Interviewer: The target is bacterial small ribosomal subunit protein uS15, with this sequence: MLTQKAKEKVIEQHKIHETDSGSSEVQVALLSEEILRLISHLKKHPKDFSSKRGLLRQVAKRRTLLAYLKHESPKRYVALAKKLGIKAA

The binder is a nanobody, numbered sequentially rather than by an antibody scheme, and it starts as: DVQLVESGGGVVQPGGSLRLSCVASGYDISDLITGWYRQAPGKEREKVAHIFLGGVTGYADSAKGRFTISRDESKNTVYLQMNSLRPEDTAAYYCRAFLGSSGRAYWGQGTLVTVSS

Folding the sequences together gives this model.
């Protein structure tokens, strides 16, 4: 789980504008950072099955939110996918 | 799959308040991305507010500071509290749910809000 300070940093880096803390783009970015943290943890602790289940949940949440963004705005979806290095499917 | 029923619309004077309700069935609202949209006559439908998985809320610029989206999981209901209403808020208001497992959006039938002096 990201600290409050780390969450604020991710929000600032991905804002469309200053009040945009709740956007799909920001939330995808926060999920992506947590996913990376869990992947790194699981490389060191491969039998931590609780963290593995957590990783799977976060990946599912991100997939849902990306599908939501694609449905709302294909242009914003493509831009975000490019920024994050995610292949558009 | 997901059924949505809106209520709470009506006629109100400028500066007034209304609380819209949207009762969901078929799925728990905690598993849905929910939101409120509105469409004024002759205009395209626009987002007003949303609640993402995990409860994170967001608002359109036109709604910030005046409208509050919330939910009550025990009643499977999403709310839109609208304060300081203006004539330009006159529209049909729609509840929307997005279900990740289906990849589909579901809409309610809408509730009419009229703000007139």
């Amino acid at each position: 789980m990201l600290t409050q300070k780390a969450k604020e940093k991710v929000i600032e880096q991905h804002k469309i504008h200053e009040t945009d803390s709740g956007s799909s783009e920001v939330q995808v970015a926060l999920l992506s950072e947590e996913i990376l943290r869990l992947i790194s943890h699981l490389k060191k602790h491969p039998k931590d099955f609780s963290s593995k289940r957590g990783l799977l949940r976060q990946v599912a949440k991100r997939r849902t939110l990306l599908a939501y963004l694609k449905h709302e705005s294909p242009k914003r979806y493509v831009a975000l996918a490019k920024k994050l290095g995610i292949k558009a499917a | 799959d997901v059924q949505l029923v809106e209520s709470g619309g009506g006629v109100v004077q400028p500066g007034g308040s209304l609380r819209l309700s949207c009762v969901a069935s078929g799925y728990d609202i905690s598993d849905l991305i929910t939101g409120w949209y509105r469409q004024a006559p002759g205009k395209e439908r626009e987002k007003v507010a949303h609640i993402f998985l995990g409860g994170v809320t967001g608002y359109a610029d036109s709604a910030k500071g005046r409208f509050t989206i919330s939910r009550d999981e025990s009643k499977n209901t999403v709310y839109l509290q609208m304060n300081s209403l203006r004539p330009e808020d006159t529209a049909a208001y729609y509840c929307r749910a997005f279900l990740g497992s289906s990849g589909r959006a579901y809409w309610g039938q809408g509730t009419l809000v009229t703000v007139s002096s």

How does it sit?

Designer: All the structures and effects here come from comparing computed models of the interface, not from measurement. The nanobody lies against a helical face of the target. Binder Phe52, in CDR2, rests against target Ser23, Ser24, Gln27, Leu65 and Tyr68. Target Tyr68 also meets Ile33 of CDR1 and Phe98 of CDR3, and hydrogen-bonds with framework Tyr37 and Lys47.

On one side, binder Arg96 forms a hydrogen bond to target His71 and a salt bridge with Glu72. On the other, binder His50 and Lys64 hydrogen-bond to a target loop, at the Gly22 backbone and Thr19 respectively.

Interviewer: Each variant is compared with the best design so far, the template. What does Phe98Met do?

Designer: It is predicted to bind far more weakly. The Phe98 ring lies against target Ala67, Tyr68 and His71, whereas with methionine the nanobody cannot be placed reliably. A flexible chain is probably a poor substitute for a flat ring among these aromatic neighbours.

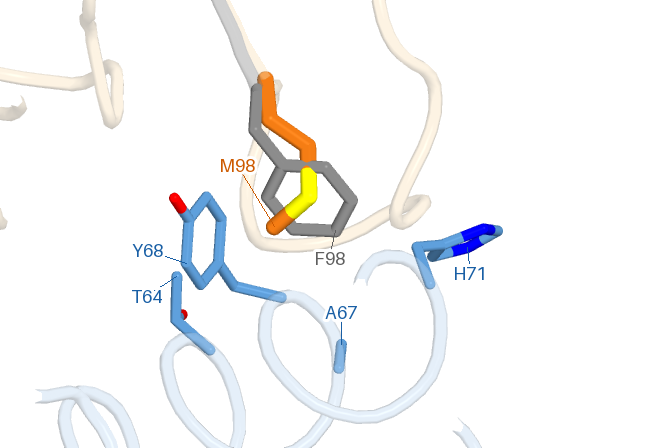
Phe98Met, with the old side chain in gray, the new one in orange, and target Thr64, Ala67, Tyr68 and His71 in blue. Each close-up shows one of several predicted models, with close polar atoms joined by dashes; a bond that most other predictions lack is treated as absent in the text.

Interviewer: And Phe52His, in CDR2?

Designer: That is predicted to be deleterious. Phenylalanine bridges the target's Ser23 to Gln27 stretch and its Leu65 and Tyr68, while histidine leaves the binding position uncertain. The smaller, more polar ring may fill this partly hydrophobic site less well.

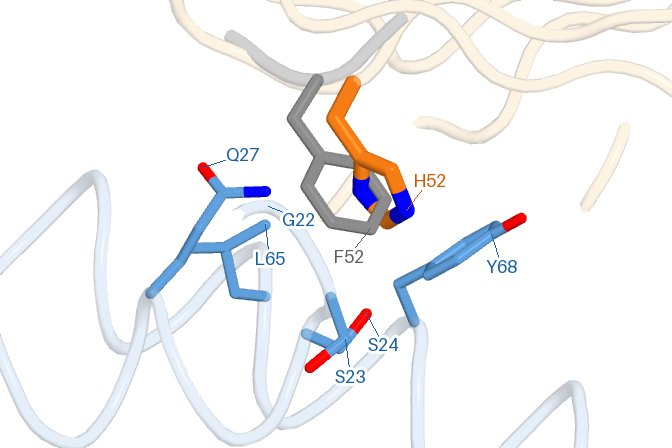
Phe52His beside target Ser23, Ser24, Gln27, Leu65 and Tyr68.

Interviewer: What about its neighbour, with Leu53Tyr?

Designer: The variant is predicted to bind worse. Leucine sits against target Thr64, and tyrosine keeps that contact while also reaching Lys61. The added contact doesn't explain the result, though the ring may be awkward to accommodate.

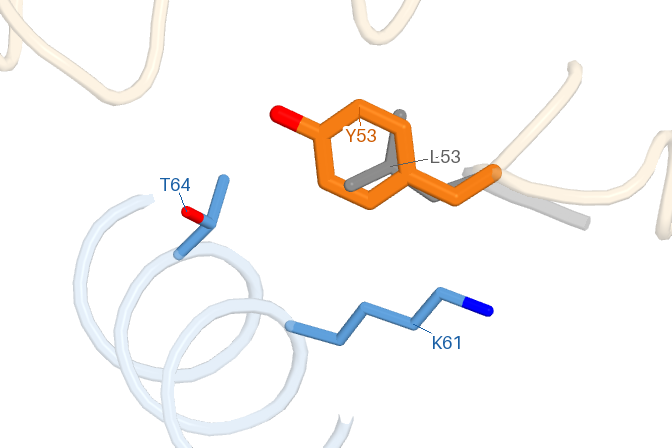
Leu53Tyr with target Lys61 and Thr64.

Interviewer: And Leu53Thr at the same position?

Designer: It is predicted to bind better, and becomes the template. Threonine gives up the contact with target Thr64 and only grazes Lys61, while binder Ile33 loses touch with target Leu65. Lost contacts hardly explain a gain, but alongside the tyrosine result they suggest that a small side chain suits this polar spot.

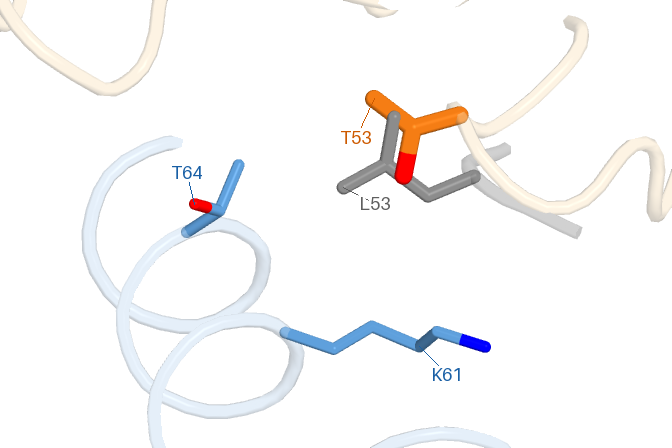
Leu53Thr near target Lys61 and Thr64.

Interviewer: How does Gly100His, in CDR3, fare?

Designer: It is predicted to bind more weakly. Glycine just brushes target Thr64, whereas histidine lies against Arg63, Thr64 and Ala67 and hydrogen-bonds to Thr64. Binder Lys64 also settles against target Thr19. Those gains don't account for the outcome; perhaps the bulk strains the loop.

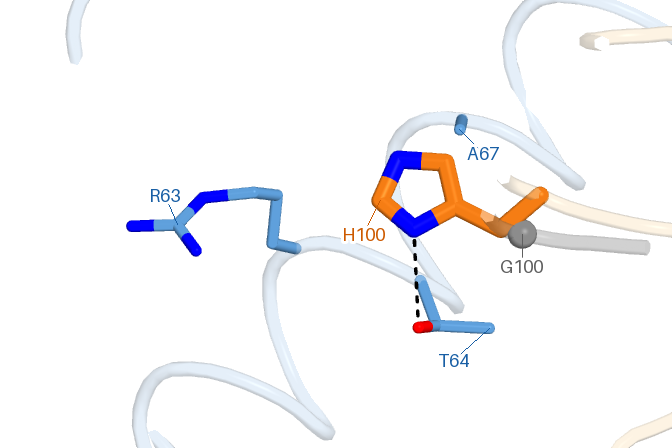
Gly100His with target Arg63, Thr64 and Ala67.

Interviewer: What happens with Ile33Leu, in CDR1?

Designer: The change is predicted to be strongly deleterious. Isoleucine rests against target Tyr68, and with leucine no dependable arrangement of the complex emerges. The two are the same size and similarly hydrophobic, so the position of the branch probably matters.

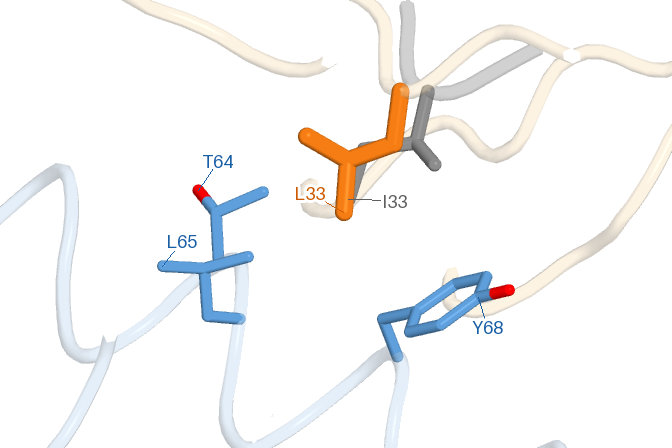
Ile33Leu beside target Thr64, Leu65 and Tyr68.

Interviewer: And Ile33Met together with Phe52Tyr?

Designer: The pair is predicted to bind much worse. Both original residues touch target Tyr68, and after the swap the model cannot settle on a placement. Methionine lacks isoleucine's branch and tyrosine adds a hydroxyl to a closely surrounded ring, but either or both could be responsible.

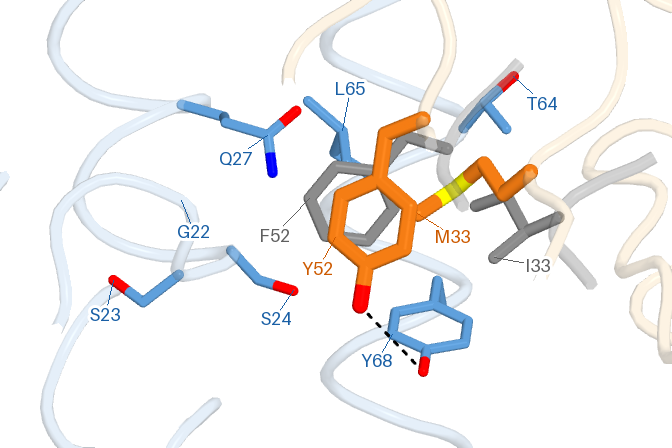
Ile33Met and Phe52Tyr with target Ser23, Ser24, Gln27, Leu65 and Tyr68.

Interviewer: What does Gly54Asp do in CDR2?

Designer: It is predicted to be beneficial, and joins Thr53 in the template. Glycine has no lasting contact with the target, while aspartate lies against target Lys61 and forms a salt bridge with it. Pairing with that positive charge is the likely source of the gain.

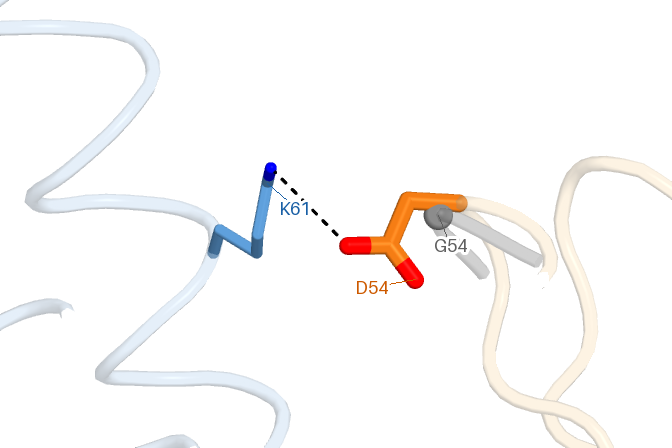
Gly54Asp with target Lys61.

Interviewer: And Gly58Lys, further along CDR2?

Designer: That is predicted to bind far worse. Glycine lightly touches target Gly22, whereas lysine hydrogen-bonds to its backbone and makes a salt bridge with Asp20. But binder His50 loses its own bond to Gly22, Lys47 loses its bond to target Tyr68, and Phe52 parts from target Ser23. The long side chain seems to make its contacts by displacing established ones.

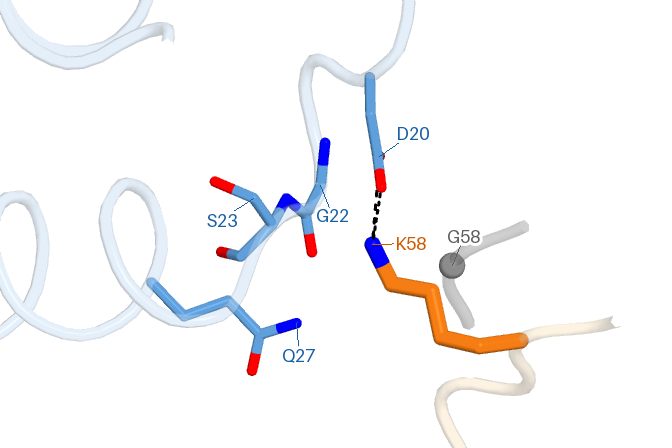
Gly58Lys with target Asp20, Gly22, Ser23 and Gln27.

Interviewer: What about Gly100Ala with Gly103Tyr, both in CDR3?

Designer: Together they are predicted to bind more tightly, and both enter the template. The glycines only skim target Thr64 and His71. Ala100 now rests against Thr64, while Tyr103 covers target Ala67, Lys70 and His71 and hydrogen-bonds to the His71 backbone. Replacing glycines may also steady the loop. Neither change appears alone, so the credit belongs to the pair.

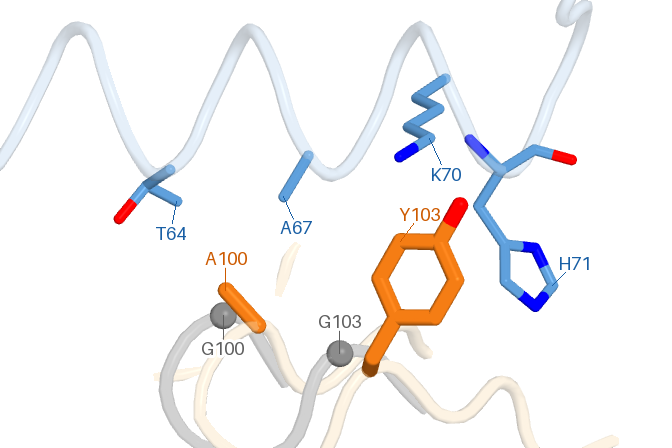
Gly100Ala and Gly103Tyr with target Thr64, Ala67, Lys70 and His71.

Interviewer: How does Tyr59Phe come out?

Designer: It is predicted to be neutral, so the template stands. Tyr59, in CDR2, has no consistent target contact. Phe59 hydrogen-bonds through its backbone to target Asp20, and binder Lys64 gains a bond to the target's Thr19 backbone, but neither brings an evident advantage.

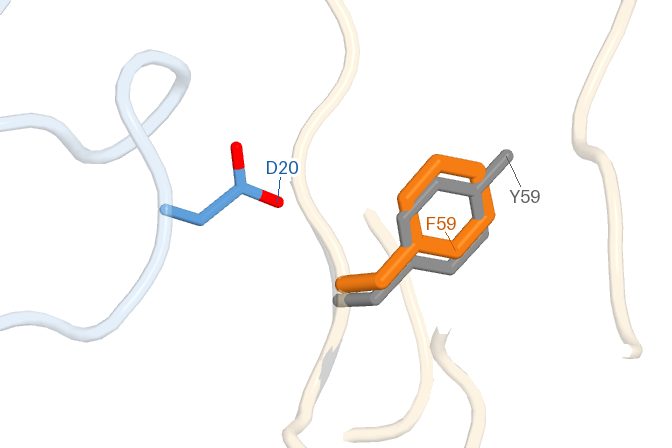
Tyr59Phe near target Asp20.

Interviewer: And Thr34Val, in CDR1?

Designer: Binding is predicted to be about the same. Neither residue engages the target, and valine keeps threonine's branched shape, which probably leaves the adjacent Ile33 undisturbed.

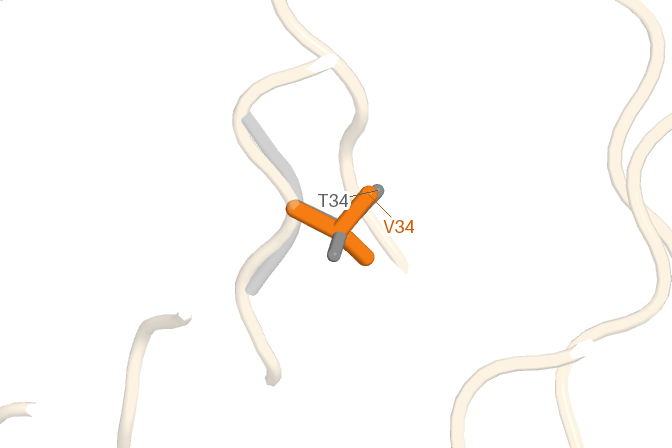
Thr34Val, with no target residue close enough to be drawn.

Interviewer: What of Ile29Val combined with Tyr59Phe?

Designer: The combination is predicted to be neutral. Neither CDR1 position 29 nor position 59 holds a contact with the target, before or after. The backbone bond from Phe59 to target Asp20 does not recur, which suggests it is marginal.

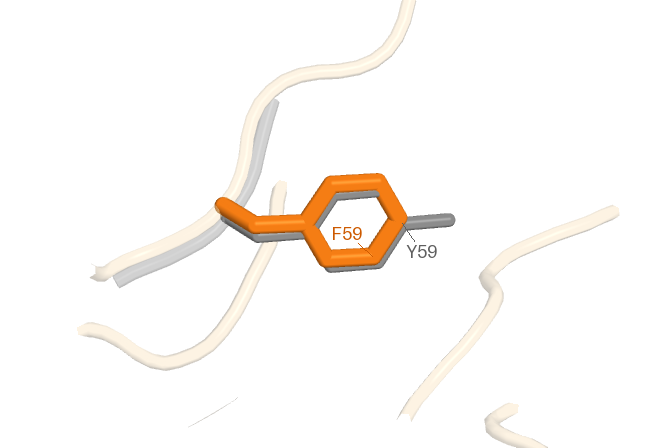
Tyr59Phe in the variant that also carries Ile29Val, with no target residue close enough to be drawn.

Interviewer: What does Asp28Thr do?

Designer: It is predicted to leave binding essentially unchanged. This CDR1 position loses a negative charge, but neither side chain has a regular partner on the target.

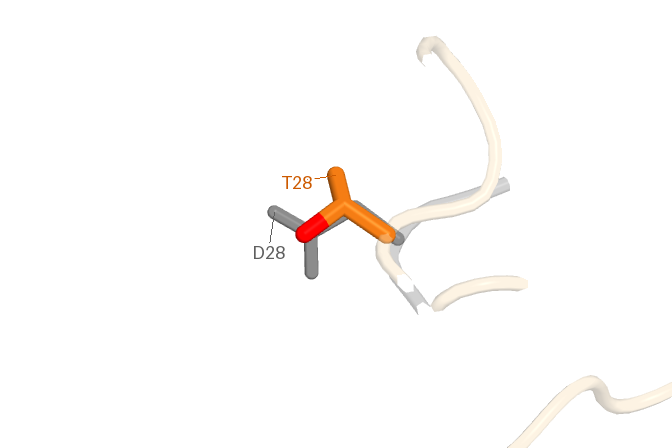
Asp28Thr, with no target residue near enough to show.

Interviewer: And Leu99Asn, in CDR3?

Designer: That is predicted to be neutral too. Although it lies between binder Phe98 and Ala100, neither leucine nor asparagine keeps hold of the target, which may be why a hydrophobic-to-polar swap is tolerated.

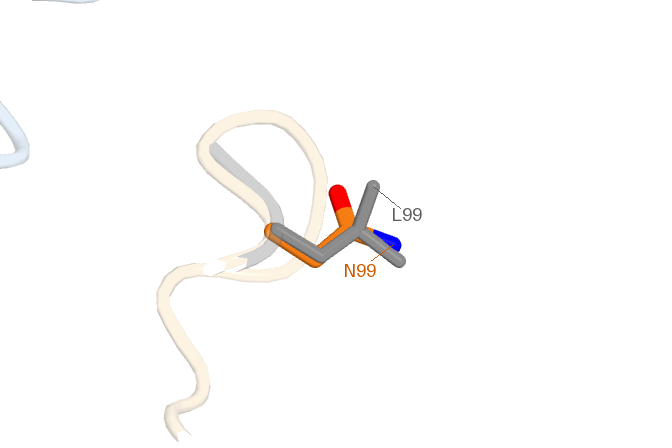
Leu99Asn, with no target residue within drawing range.

Interviewer: How about Ala105Tyr, in the same loop?

Designer: It is predicted to bind much more weakly. Alanine has only a glancing contact with target His71. Tyrosine presses against that residue, but binder Arg96 and Tyr103 both lose their hydrogen bonds to it. The ring probably crowds a site that is already well occupied.

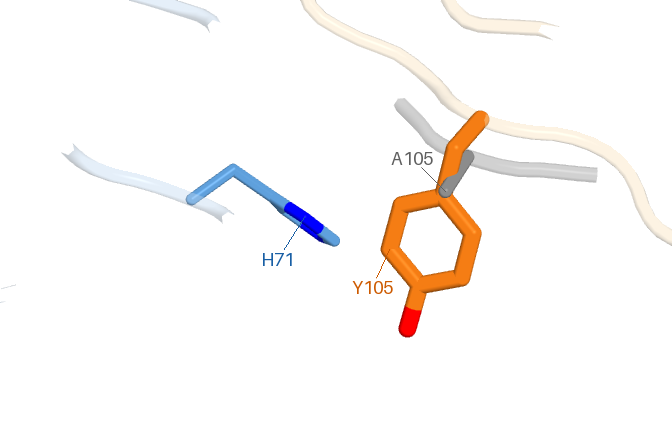
Ala105Tyr with target His71.

Interviewer: And Ala105Pro?

Designer: It is predicted to be deleterious, though less so than tyrosine. Proline also sits more firmly against target His71, and the same bonds from Arg96 and Tyr103 disappear, although Tyr103 makes a new one through its own backbone. Binder Lys47 loses its bond to target Tyr68 and comes near the like-charged target Arg76. Both replacements suggest that filling this space upsets the surrounding bonds.

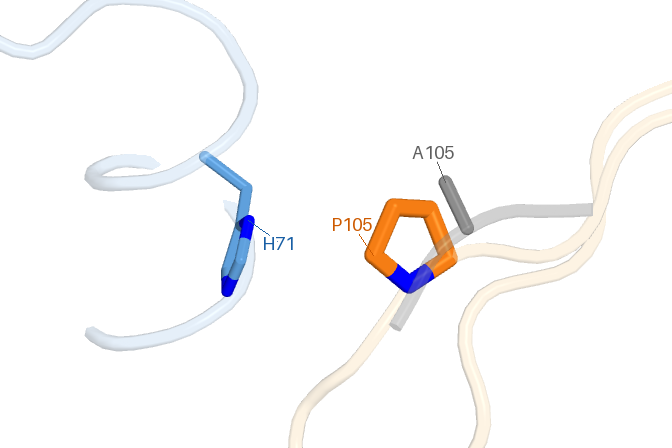
Ala105Pro beside target His71.

Interviewer: Which design is best overall?

Designer: The template carrying Leu53Thr, Gly54Asp, Gly100Ala and Gly103Tyr. It is predicted to bind far better than the starting design, with moderate confidence in the modelled interface. Its sequence is: DVQLVESGGGVVQPGGSLRLSCVASGYDISDLITGWYRQAPGKEREKVAHIFTDGVTGYADSAKGRFTISRDESKNTVYLQMNSLRPEDTAAYYCRAFLASSYRAYWGQGTLVTVSS

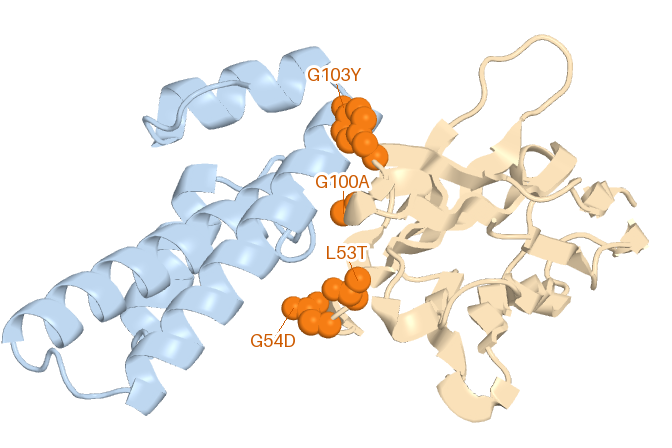
The whole final complex, with the target in pale blue, the binder in pale orange, and the side chains that differ from the start as orange spheres.

Interviewer: What does this target want from a binder?

Designer: The predictions favor a hydrophobic core around target Tyr68, made of branched Ile33 and the Phe52 and Phe98 rings. Around it they retain polar partners: binder Tyr37, Lys47 and Arg96 for target Glu72, with Lys47 also bonding to Tyr68 and Arg96 to His71. Binder His50, Asp61 and Lys64 hold the target loop at Gly22, His17 and Thr19 respectively.

At the edges, they favor a small threonine at binder position 53, an acidic residue at 54 facing target Lys61, and alanine at 100 together with tyrosine at 103 along the target helix. The changes tried at binder positions 28, 29, 34, 59 and 99 make little predicted difference.

They argue against even conservative swaps in the core, against large side chains at 53 and 100, and against enlarging Gly58 or Ala105. In these models, a new contact tends to be a poor trade when it costs the hydrogen bonds already holding the target.